Interviewer: The target is an FHA domain-containing protein from Gemmata: MNDLEQHAVHQTIPATDPADHQPTAPAVPAVKPKLVVLRGMRIGAEYPVYEGRNVIGRFADKPVDIDLVSQESVEQIWCSRQHAVLVLDDGNVQIEDLNSLNGTWLNGVRVRAGQPRPVKPGDVVQIGTVQMRLMLV

The starting design is a 77-residue minibinder: DFEERFRNPARRENFFEWARRNPGAMLAFMKELLRENFPGFGEGSDPAAVDLDAIPSEIAREVLRGMLDIYRRHQRQ

Computed backbone of the complex, before any changes:
């Protein structure tokens, strides 16, 4: 029992002084989209969001891109194996429920299967009992 | 889709970081992928004995190579 309940955070953003100036570019370049856990067993954990489809769920026999197994206790599992999908398309993010048992929520409003919703930076998505904020930095 | 997901090298590295934390799940996935690529691979087969160069997909070779590296390190324990 000693191997791999690791924190997901492996990249440390250098503490670069903003006065180390770079030209202000359009908001799209250098964006590193991620979900940051606000409620779960590992608050503050970060999950990268990549261009295209990012499946959220619990890794079992098929890979998911955002595996929430470490965010729920083994006694209370609310996240489905294939729960929701975040789609990133050139800075635009949408979330869609994948017919999950316990629901997908965006800022407290239910997201239904087949009805993708836009997600803006700072929005909070809830997957079962896990809450995460979309960040684009 | 496997190919679409893992075409991006950053997504492969993110998967490998997950795999290091979840070696049992990684092993199960690796064996399934090997069964799909090698008809003779079965329950007693050694994942480390396969010839990855026989797999036509470069993406599948890279993902399997990364998993095999993790598998070999796990065997040292």

How does it sit?

Designer: Mainly on its second helix. There, binder R11 lies against target Y50, hydrogen-bonds to the backbone of E51 and R53, and forms a salt bridge with D65, as does R5 from the first helix. Binder N14 also meets Y50, while F15, W18 and third-helix F29 gather around target F59. Every structure and outcome here is computed, with no measured affinities behind them.

Interviewer: With that as the template, what do A10L, F15P and E17K do?

Designer: Predicted affinity falls sharply, and no reliable pose remains. Binder A10 only grazed the target and E17 had no regular partner. Proline may disrupt the helix while removing F15's contact with target F59, but these edits aren't separated.

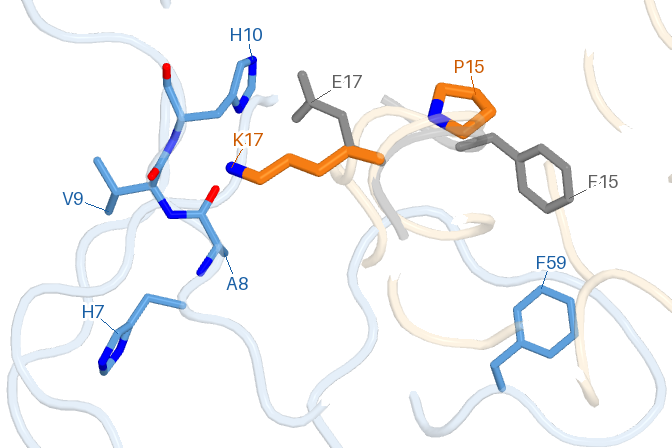
F15P and E17K overlaid on the template's pose near target H10 and F59, with old side chains gray, new ones orange and target residues blue. Here and below, any dashes link polar atoms that lie close in one sampled model; only those that persist from model to model count as bonds in the text.

Interviewer: What about R5H, R21L and N22S?

Designer: That design scores far below the template, its placement uncertain. Histidine, shorter and mostly neutral, is a poor substitute in R5's salt bridge with target D65. Binder R21, which touched target Q6, changes too, so the cause is unclear.

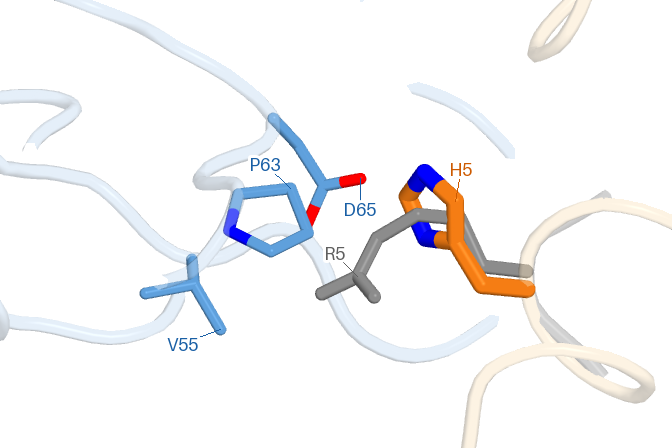
R5H overlaid on the template's pose, with target V55, P63 and D65.

Interviewer: And R5Y, E13R and S45F?

Designer: The modelled interface deteriorates badly, without a dependable pose. Binder E13 and S45 had no lasting contacts, which makes the lost charge beside target D65 a plausible cause.

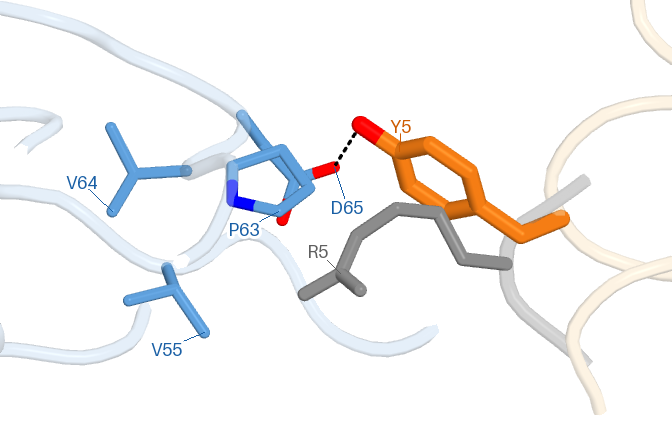
R5Y beside target P63, V64 and D65.

Interviewer: How do A10M, E17I and A19V fare?

Designer: They are computed to be very unfavorable. Among these second-helix positions, only A10 even brushed the target, at Y50, so the old contacts don't explain why the pose becomes uncertain.

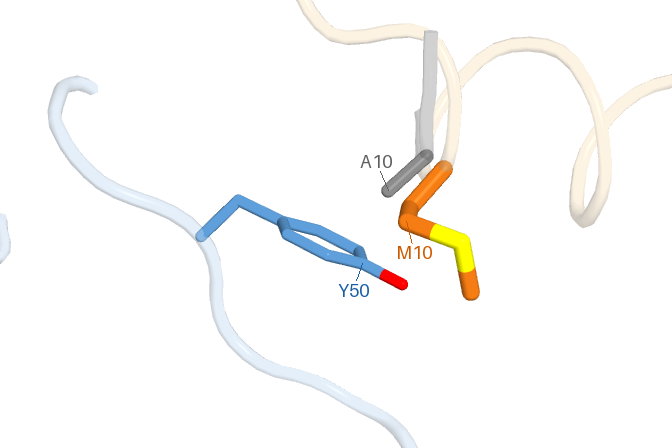
A10M beside target Y50.

Interviewer: What happens with A10L, R11I and E17Q?

Designer: Predicted affinity drops steeply, leaving no clear binding mode. Isoleucine cannot supply R11's hydrogen bonds to the target backbone or its salt bridge with D65, though the other edits may contribute.

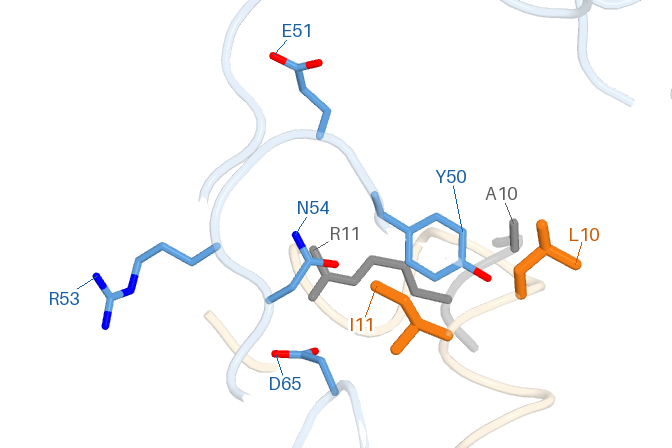
R11I and A10L near target Y50, E51, R53 and D65.

Interviewer: And R11L alone?

Designer: It scores far below the template and has no trustworthy pose. Leucine could in principle cover target Y50, so this isolated edit suggests that arginine's reach and charged, hydrogen-bonding tip matter.

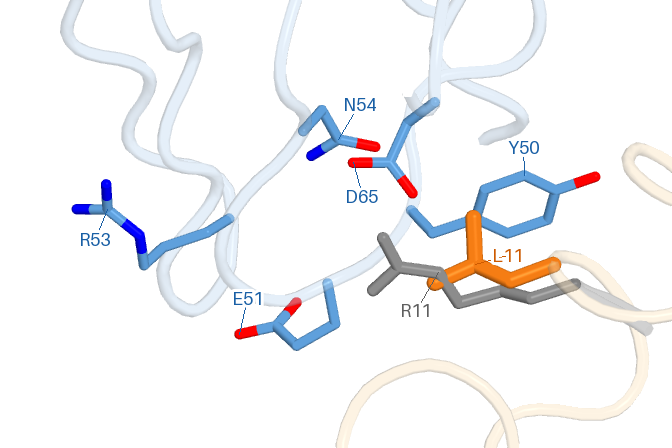
R11L overlaid on the template's pose, with target Y50, E51, R53 and D65.

Interviewer: What of R11Q, F15M and P23E?

Designer: The modelled interface deteriorates greatly, and the placement is unresolved. Glutamine can donate hydrogen bonds but offers target D65 no charge, and methionine removes a ring that lay against target F59. Either could matter, as could altering the third helix at P23.

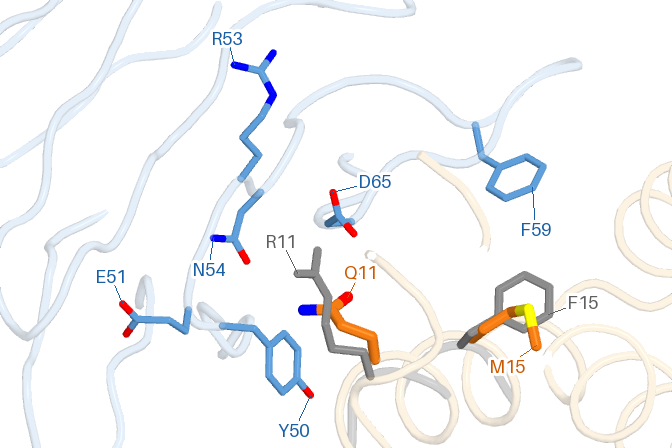
R11Q and F15M overlaid on the template's pose, with target Y50, F59 and D65.

Interviewer: How about R11K, N14Q and R21D?

Designer: Predicted affinity falls a long way, with no convincing pose. Lysine keeps the charge but lacks arginine's flat, branched tip for bridging target backbone and D65. Since the binder residues touching target Y50 and Q6 change as well, lysine isn't judged on its own.

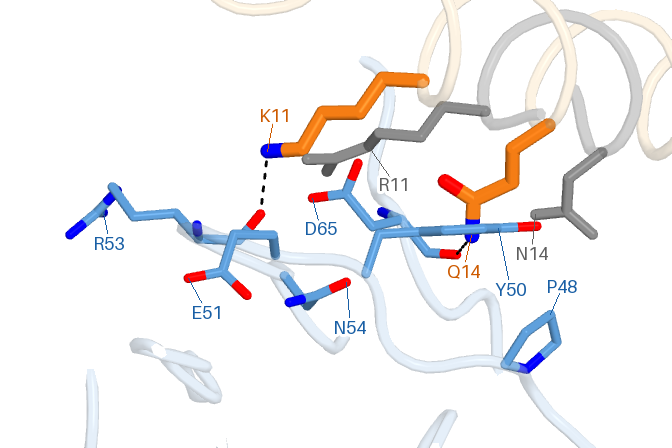
R11K and N14Q near target Y50, E51, R53 and D65.

Interviewer: What does R5E do by itself?

Designer: It is computed to be strongly unfavorable, and the binder finds no settled position. A negative charge replaces the positive partner of target D65, probably turning attraction into repulsion. Like the histidine and tyrosine designs, it lacks that salt bridge's positive side.

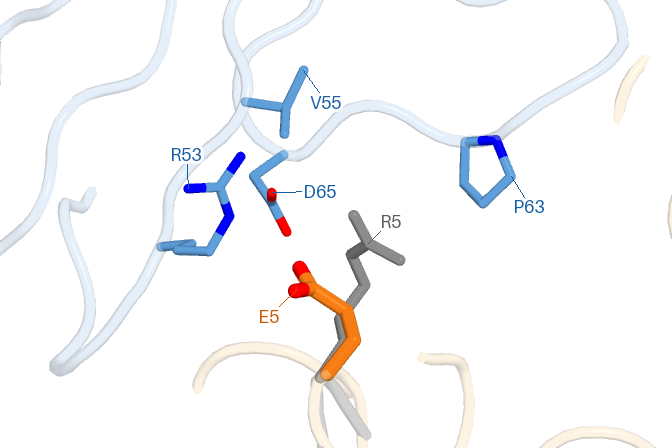
R5E overlaid on the template's pose, with target R53, P63 and D65.

Interviewer: What about D1E, A25V and F29Y?

Designer: Predicted affinity rises sharply, and this design becomes the template. The pose shifts. In the third helix, V25 rests against target F59, where alanine had no consistent contact, and Y29 keeps phenylalanine's contacts with F59 and P63. Binder E1 just grazes target R53. Fuller nonpolar cover of F59 may help, but this design alone can't divide the credit.

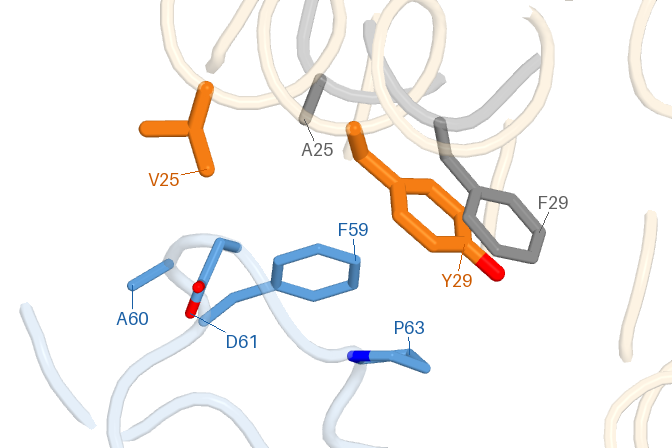
F29Y and A25V near target F59, A60, D61 and P63.

Interviewer: From there, E1F, A10V and R11A?

Designer: The design scores far below the new template, with no credible pose. Binder E1 and A10 made only glancing contacts, whereas alanine strips away R11's whole polar network, the likeliest explanation.

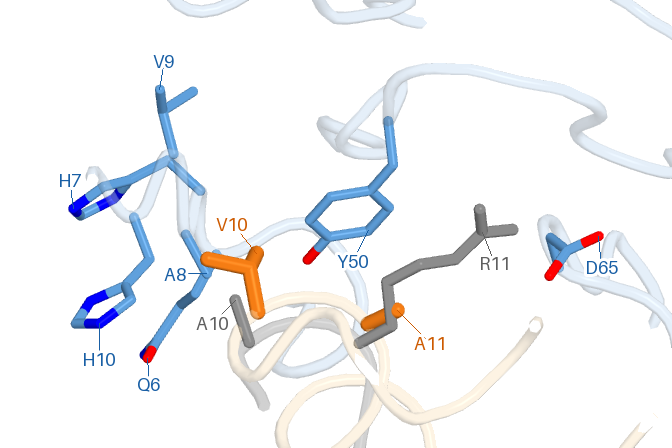
R11A and A10V overlaid on the template's pose, with target H10, Y50 and D65.

Interviewer: And R21Y, V25K and Y29R?

Designer: The modelled interface deteriorates severely, leaving the pose in doubt. Binder R21 has no regular contact in this template, but V25 and Y29 both meet target F59. Charged side chains probably suit that nonpolar patch poorly, though none of these edits is isolated.

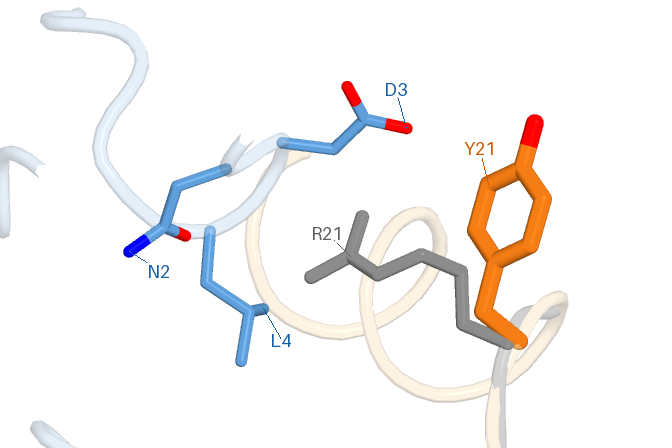
R21Y overlaid on the template's pose, with target N2, D3 and L4.

Interviewer: What comes of E1D, R11Y and R21K?

Designer: Predicted affinity falls heavily, and no pose is well supported. The edits at binder positions 1 and 21 conserve charge where contact was faint or absent. Tyrosine at 11 cannot form a salt bridge with target D65, making it the main suspect.

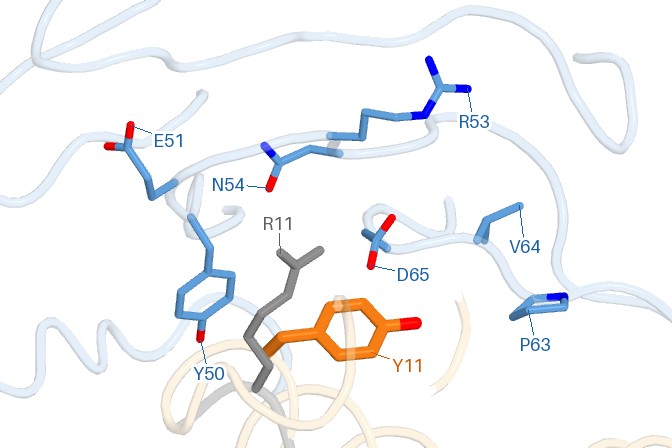
R11Y near target Y50, E51, R53 and D65.

Interviewer: What does V25A do?

Designer: It scores below the template. The pose shifts, and alanine only skims target F59 where valine sat firmly. With E1 and Y29 retained, this shows that valine itself contributes to the prediction, probably by filling space beside the ring.

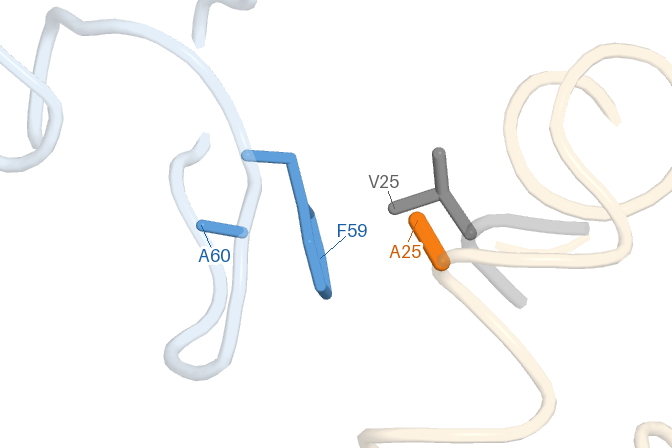
V25A beside target F59 and A60.

Interviewer: And N14R?

Designer: It is computed to be highly unfavorable, with no reliable placement. Binder N14 lay against target Y50, about a helical turn from R11. A long, positive side chain might crowd that spot or disturb R11.

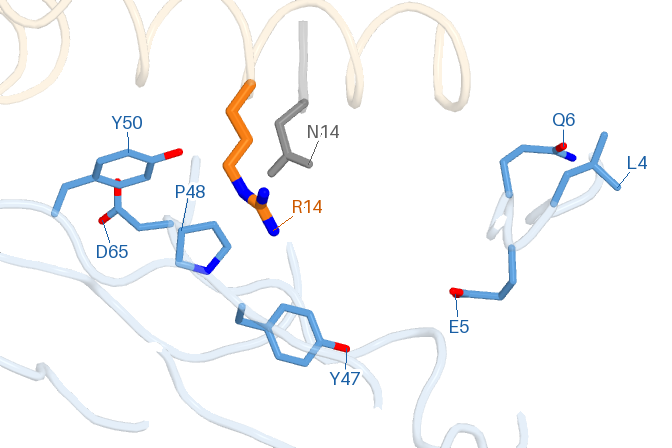
N14R near target P48, Y50 and D65.

Interviewer: How do N8F, E17L and W18D fare?

Designer: Predicted affinity drops sharply, and the pose is indeterminate. Binder N8 merely brushed target Y50, but W18 contacted F59 and hydrogen-bonded to D67. Aspartate removes nonpolar surface and brings a like charge near D67, a plausible cause among the combined edits.

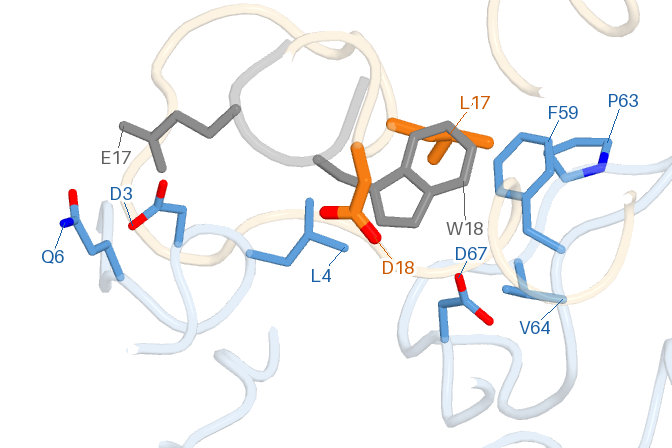
W18D and E17L overlaid on the template's pose, with target F59, V64 and D67.

Interviewer: What about W18I?

Designer: The modelled interface improves greatly, and the edit is carried forward. Isoleucine gives up the hydrogen bond to target D67 but still touches it and F59, and now reaches V64 and D65. As the pose shifts, binder F6 and F15 gain contact with target P63, and N14 hydrogen-bonds to D65's backbone. A smaller side chain that stays nonpolar seems to let the helices seat more closely.

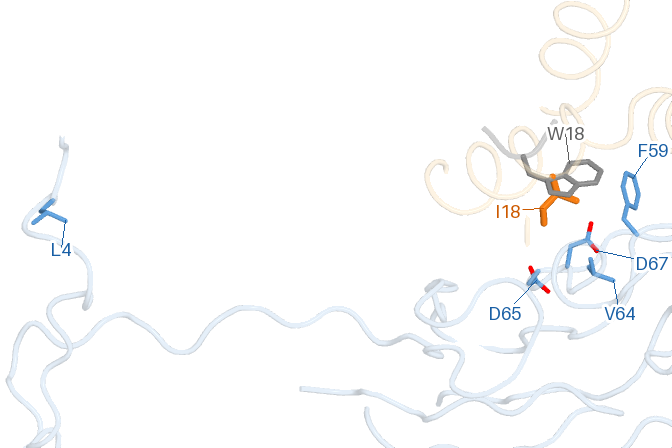
W18I beside target F59, V64, D65 and D67.

Interviewer: Which design is best overall?

Designer: That one, carrying D1E, W18I, A25V and F29Y. It scores far above the start, with a confidently predicted interface: EFEERFRNPARRENFFEIARRNPGVMLAYMKELLRENFPGFGEGSDPAAVDLDAIPSEIAREVLRGMLDIYRRHQRQ

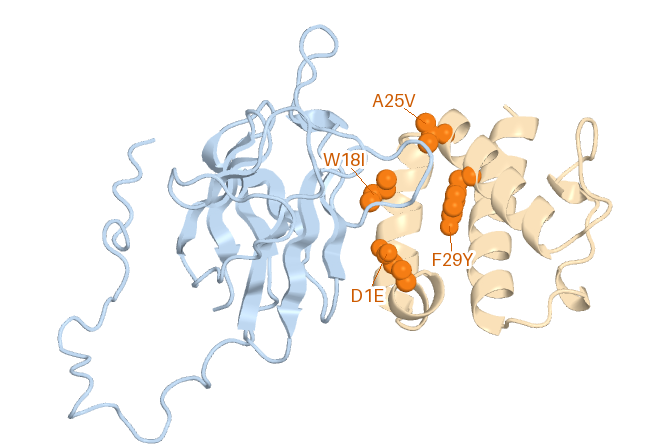
The final complex, with the target pale blue, the binder pale orange and side chains differing from the start as orange spheres.

Interviewer: What does this target want from a binder?

Designer: The predictions favor a polar anchor beside a nonpolar patch. The anchor is arginine at binder positions 5 and 11, both pairing with target D65, with R11 also bonding to the E51 and R53 backbone. Compact, neutral N14 fits between target Y50 and the D65 backbone.

Around target F59 and P63, they favor branched nonpolar I18 and V25, each supported by a single edit. Aromatic F6, F15 and Y29 complete that patch, and binder N22 hydrogen-bonds to target D67, although their individual contributions are untested, as is E1's.

The predictions argue against replacing either arginine, placing a long, charged residue at 14, or shrinking 25 to alanine. Less certainly, they disfavor proline in the second helix and charges facing target F59. Position 18 shows that a large ring and a hydrogen bond can be worth trading for a better modelled fit.